User: The target is an HTH merR-type domain-containing protein from unclassified Candidatus Omnitrophota.

Target sequence: MATSSRLYGSIEAAKEIGISLRQLYHWVDSLRVVTPKRYPYGMRKFRRFTEKDILTLRKMKEIVDWGYTLTAAVNMLKEQQSTSDGTANHE

Starting antibody Fv, numbered sequentially along each chain: VH: QVQLVQSGAEVKKPGSSVKVSCKASGGTSSLHAISWVRQAPGQGLEWMGGILSLIGLPNYAQKFQGRVTITADESTSTAYMELSSLRSEDTAVYYCARKGNDDDSESPSTFGGLAIWGQGTTVTVSS VL: QSALTQPASVSASPGQSITISCTGTSSEQVNFPRASWYQQHPGKAPKLLIFDVSKRSSGVSHRFSGSKSGNTASLTISGLQAEDEADYYCSSLTRGPRIVFGTGTKVTVL

Expert: All structures and outcomes here come from prediction rather than measurement, and real binding may differ.

User: The first round mutates the heavy chain: I to L at position 34, S to A at 35, L to P at 57 and P to T at 58. Is the prediction beneficial, detrimental or neutral?

Expert: Detrimental. The original residues only graze the target; afterwards just heavy 34 does, and the pose shifts. No single mutation can be blamed, and the start remains the reference.

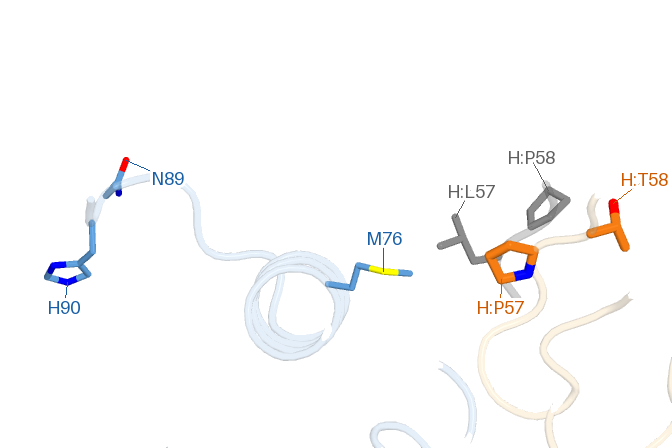
Heavy L to P at 57 and P to T at 58 near target M76, N89 and H90, with old side chains gray, new ones orange and target residues blue. Each close-up shows one of several predicted models, with close polar atoms joined by dashes; the discussion ignores those that don't recur across predictions.

User: Would L to S at heavy position 54 be predicted to bind less well than the reference?

Expert: Yes, far less well. The leucine lies against target R58, K59 and E62, while serine yields no reliable pose. It is probably too small and polar to cover their hydrocarbon stems.

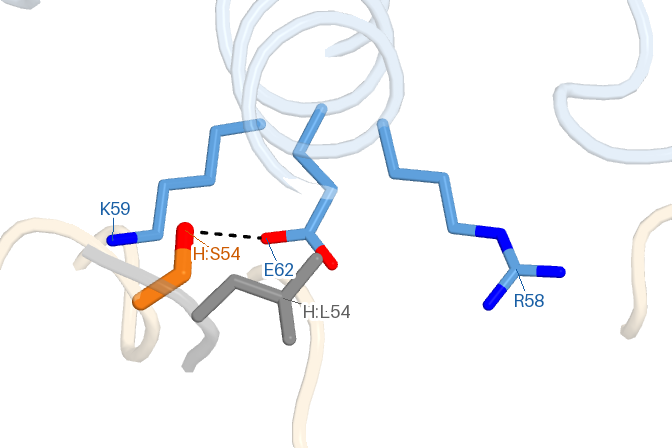
Heavy L to S at 54, with target R58, K59 and E62.

User: Does S to R at heavy position 30 weaken or strengthen predicted binding?

Expert: It strengthens it. Serine hardly reaches target R58. Arginine rests against it and gains a salt bridge and a hydrogen bond to target E16, apparently outweighing the repulsion from R58. This becomes the reference.

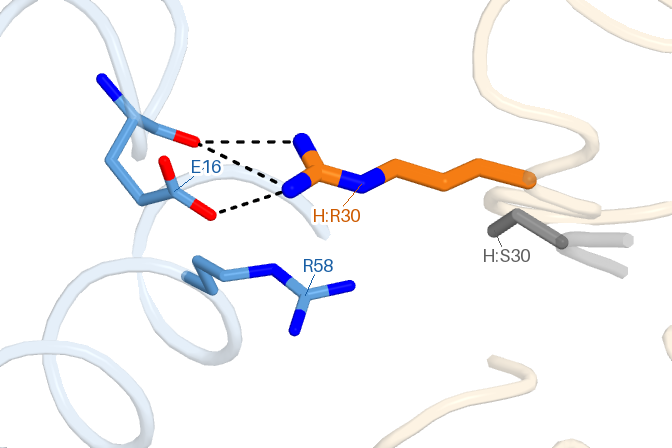
Heavy S to R at 30, with target E16 and R58.

User: Which label fits P to Y at light position 97?

Expert: Beneficial, by prediction, so it joins the reference. Tyrosine keeps proline's contacts with target W66 and Y68 and adds G67, while light I99 also meets W66. The broad ring may cover this loop better.

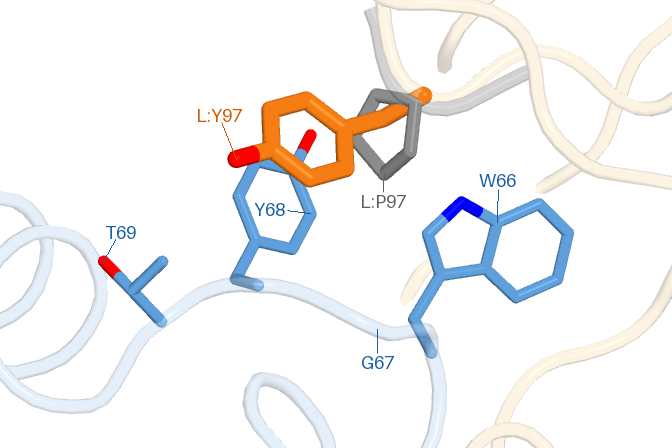
Light P to Y at 97, with target W66, G67, Y68 and T69.

User: Would heavy I to L at position 55, K to M at 99, D to Y at 103 and T to Y at 110 bind less well?

Expert: No, they are predicted to bind better, and all carry forward. Heavy L55 adds packing against target Q80 but loses a hydrogen bond to E62. Heavy M99 trades a salt bridge with target D65, and repulsion from K61, for contact with W66. Heavy Y110 hydrogen-bonds to target D65, while heavy Y103 makes no lasting contact. The credit cannot be divided.

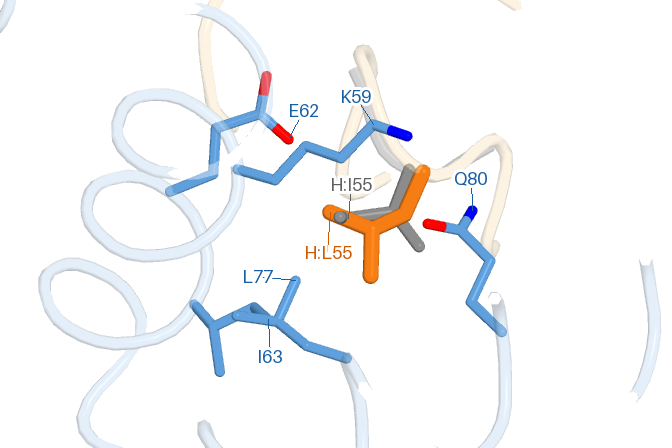
Heavy I to L at 55, with target K59, E62, I63, L77 and Q80.

User: Does L to F at light position 93 weaken or strengthen binding?

Expert: It is expected to weaken it. Both residues touch target W66 and G67, but heavy Y110 loses its hydrogen bond to target D65. The ring may crowd its neighbours.

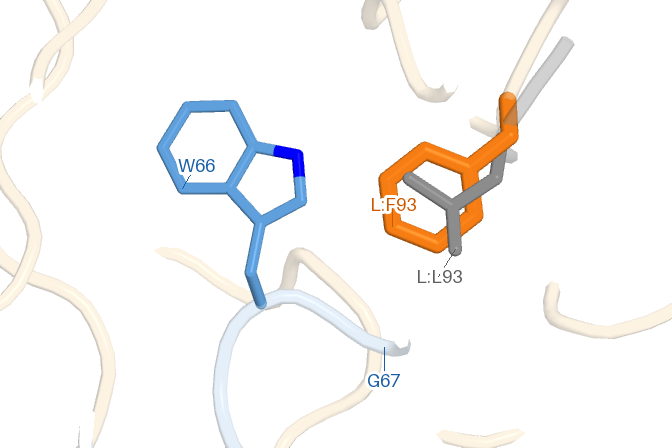
Light L to F at 93, with target W66 and G67.

User: How would you label heavy R to L at position 30, G to L at 50 and I to M at 51, plus light Y to F at 97?

Expert: Strongly detrimental in the prediction. The salt bridge to target E16 disappears, and light 97 loses its hydrogen bond to target W66. Heavy L50 now meets W66, heavy W47 leaves it, and the pose moves. Any of these could contribute.

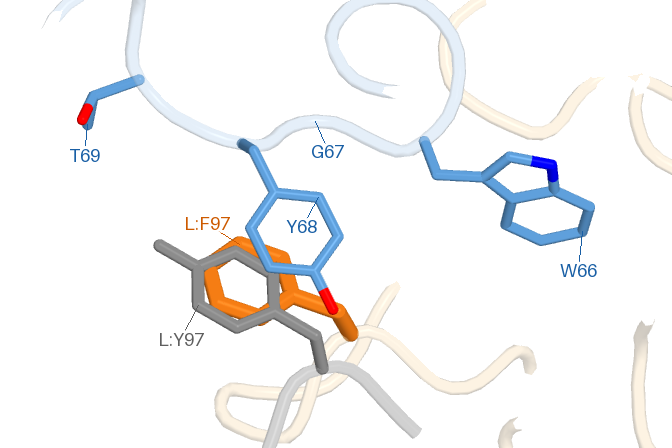
Light Y to F at 97, with target W66, G67, Y68 and T69.

User: Would L to E at heavy position 54 bind less well?

Expert: Yes, predicted binding falls. Glutamate keeps the backbone hydrogen bond to target E62 but loses contact with R58. Together with the serine result, this suggests the site prefers a hydrophobic side chain.

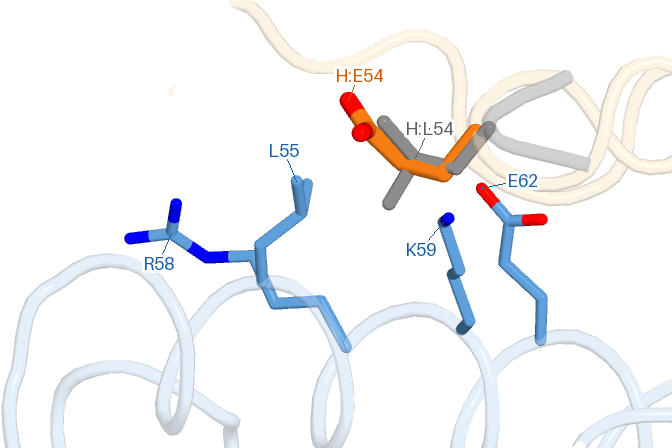
Heavy L to E at 54, with target L55, R58, K59 and E62.

User: Do heavy S to V at position 53, N to S at 59 and F to G at 111, plus light Y to M at 97, weaken or strengthen binding?

Expert: Neither; the prediction is steady and the reference stays. Heavy 59 loosens from target W66 and heavy 111 leaves D65, but heavy 53 and light 97 keep their backbone hydrogen bonds. New contact between heavy A33 and target E62 may compensate.

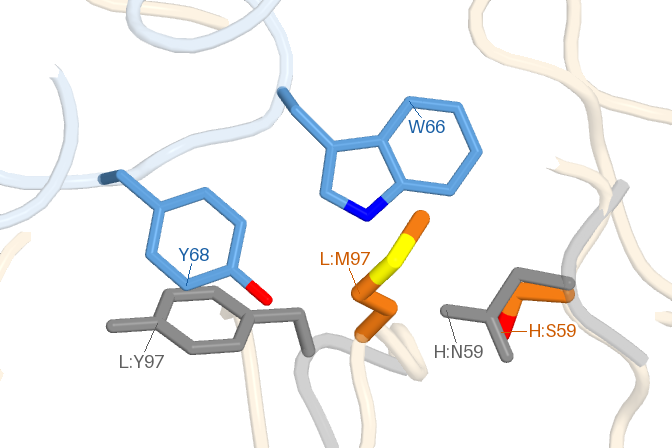
Light Y to M at 97 and heavy N to S at 59, with target W66 and Y68 and the old binder laid onto the new pose.

User: What label does G to K at heavy position 50 get?

Expert: Detrimental, as modelled. Glycine only brushes target W66, whereas lysine presses against it, the pose shifts, and heavy H32 loses its contacts. Leucine here also accompanied a shift, so W66 probably needs the space.

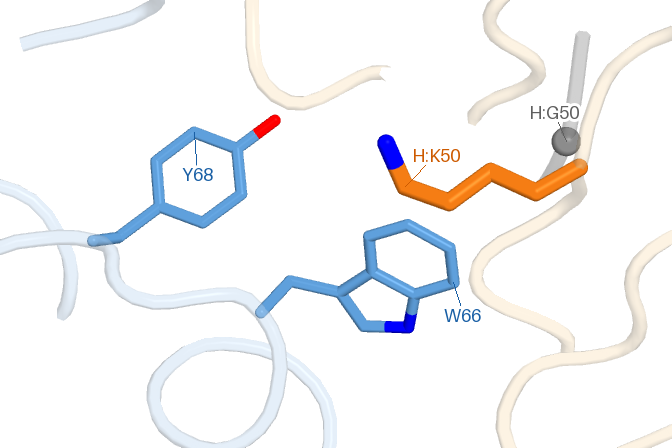
Heavy G to K at 50, with target W66 and Y68.

User: Would heavy H to Y at position 32, I to N at 51, S to T at 53 and L to I at 57 bind less well?

Expert: Yes, much less well by prediction. Heavy 32 loses its hydrogen bond to target D65, and those to target E16 and Q80 also go. The other mutated positions keep their contacts, but the cause is not isolated.

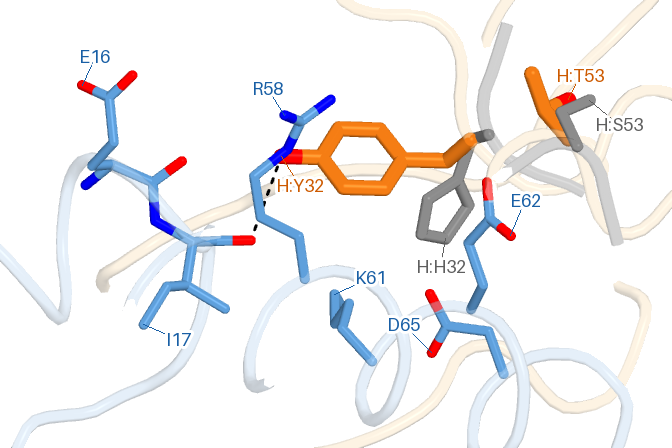
Heavy H to Y at 32 and S to T at 53, with target E16, I17, R58, K61, E62 and D65.

User: Does S to Y at heavy position 53 weaken or strengthen predicted binding?

Expert: It weakens it. The backbone hydrogen bond to target E62 survives, and the contacts do not explain the decline.

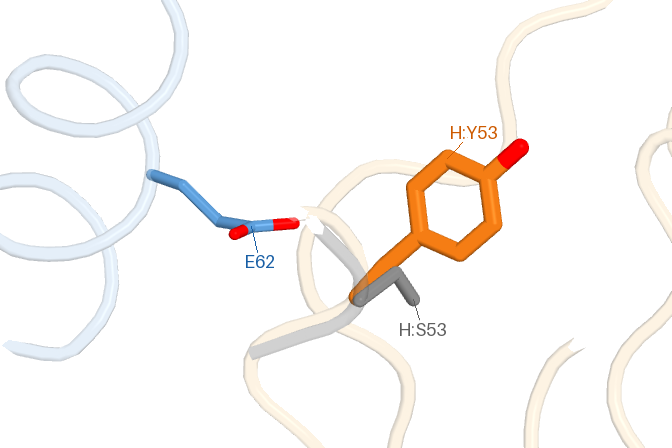
Heavy S to Y at 53, with target E62.

User: Is M to W at heavy position 99 beneficial, detrimental or neutral?

Expert: It is predicted to be highly detrimental. Methionine touches target D65 and W66, tryptophan only W66, and heavy S109 lets go of target V64. The rigid ring probably fits poorly where a flexible chain sat.

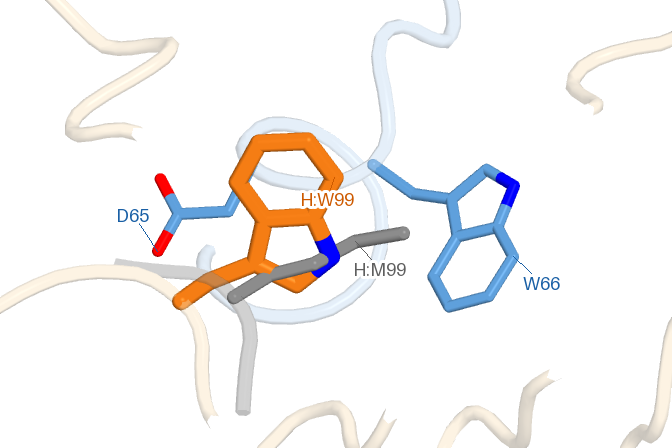
Heavy M to W at 99, with target D65 and W66.

User: Would F to N at heavy position 111 bind less well?

Expert: No, about as well in the model, so the reference stands. Its backbone hydrogen bond to target D65 goes, while light I99 gains contact with target W66. The phenyl ring seems dispensable.

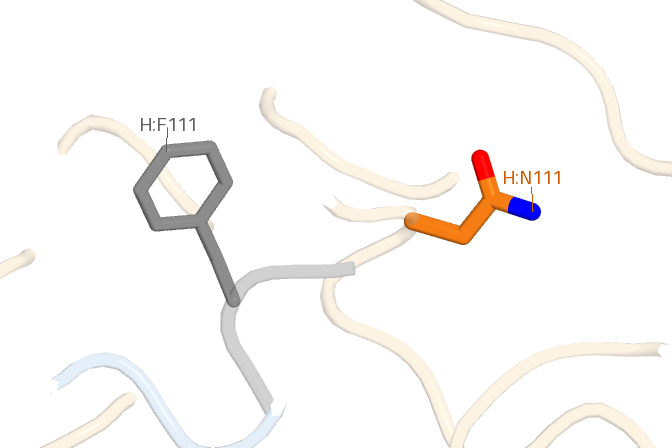
Heavy F to N at 111, with the old binder laid onto the new pose and no target residue close enough to draw.

User: Does S to G at heavy position 53 weaken or strengthen binding?

Expert: Predicted binding weakens. The backbone again holds target E62, so the contacts offer no explanation; glycine might loosen the loop.

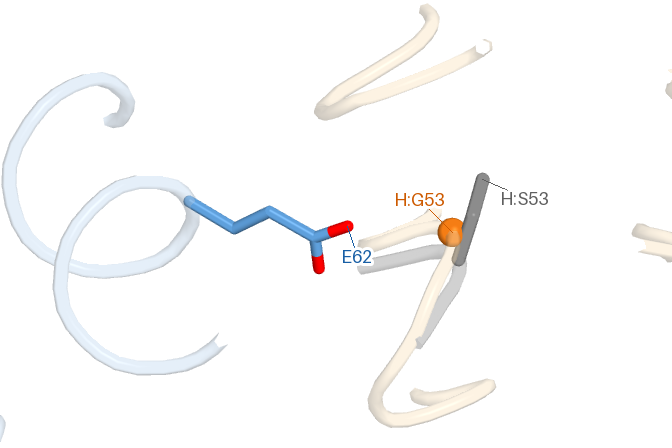
Heavy S to G at 53, with target E62.

User: Which label suits H to G at heavy position 32?

Expert: Neutral, by prediction, and it is not kept. Histidine's contacts with target K61, E62 and D65 mostly vanish. A new salt bridge from heavy E74 to target R58 may help offset that.

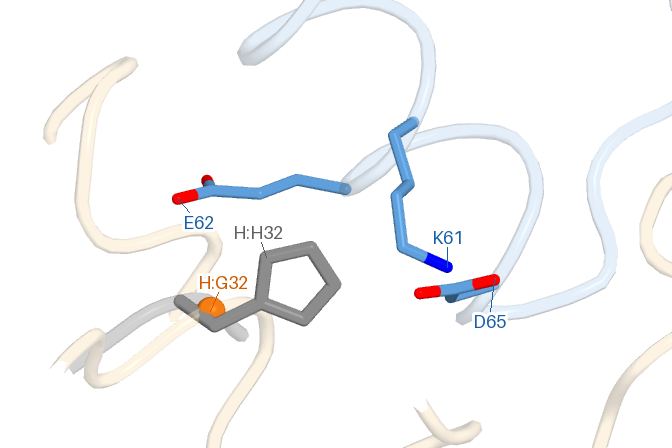
Heavy H to G at 32, with target K61, E62 and D65.

User: Would L to V at heavy position 57 bind less well?

Expert: No, it is expected to bind similarly, leaving the reference unchanged. Leucine only skims target M76, so little is lost when valine falls short.

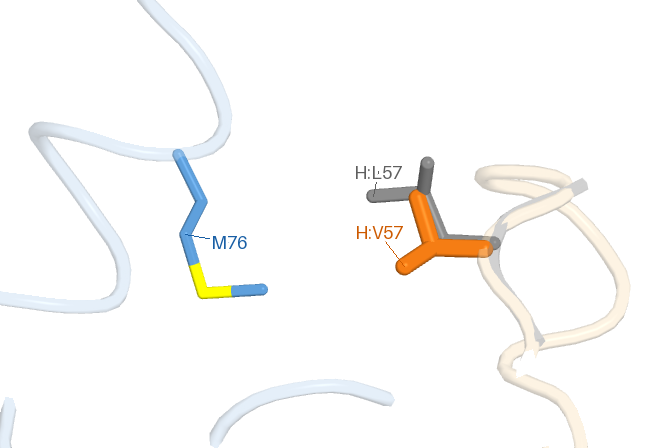
Heavy L to V at 57, with target M76.

User: Does H to W at heavy position 32 weaken or strengthen predicted binding?

Expert: It weakens it. Tryptophan reaches target R58 but drops the hydrogen bond to D65, and heavy L52 leaves target I63. Since glycine is tolerated, bulk is the likelier problem.

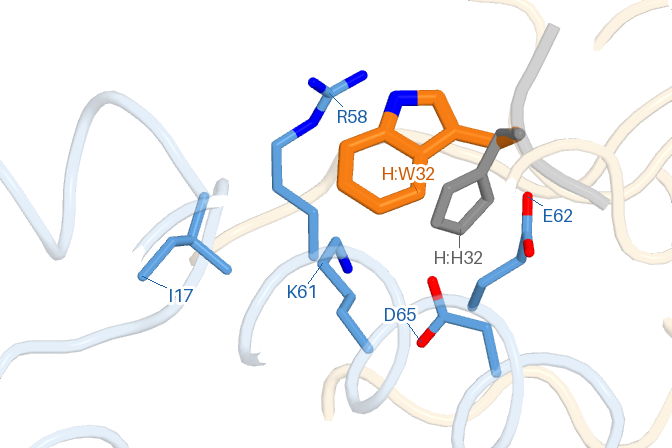
Heavy H to W at 32, with target I17, R58, K61, E62 and D65.

User: Which design is best overall, and what does this target want?

Expert: The round five design, predicted to bind far better than the start: VH: QVQLVQSGAEVKKPGSSVKVSCKASGGTSRLHAISWVRQAPGQGLEWMGGILSLLGLPNYAQKFQGRVTITADESTSTAYMELSSLRSEDTAVYYCARMGNDYDSESPSYFGGLAIWGQGTTVTVSS VL: QSALTQPASVSASPGQSITISCTGTSSEQVNFPRASWYQQHPGKAPKLLIFDVSKRSSGVSHRFSGSKSGNTASLTISGLQAEDEADYYCSSLTRGYRIVFGTGTKVTVL

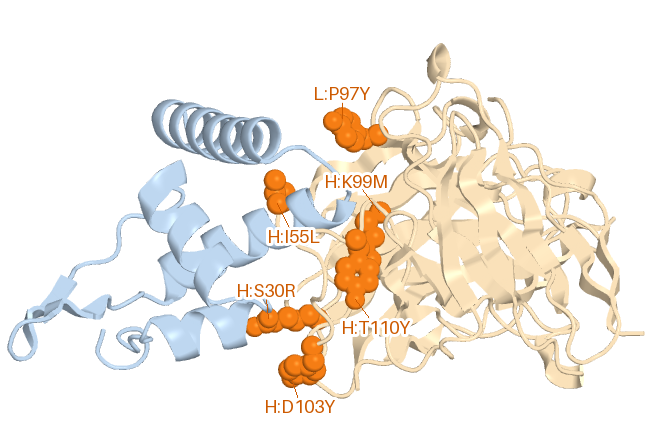
The final complex, with target pale blue, binder pale orange and side chains that differ from the start as orange spheres.

The predictions favor a hydrophobic surface along the target helix from R58 to W66, with heavy L52, L54 and L55 covering it and loop backbone bonding to target E62. They favor arginine at heavy 30 for target E16, and tyrosine over proline at light 97 for target G67 and Y68. Around target D65 and W66, they favor flexible methionine over tryptophan at heavy 99, glycine at heavy 50 and leucine at light 93.

They disfavor serine or glutamate at heavy 54, glycine or tyrosine at heavy 53, tryptophan at heavy 32, and extra bulk beside target W66. Heavy 57 and 111 appear more forgiving.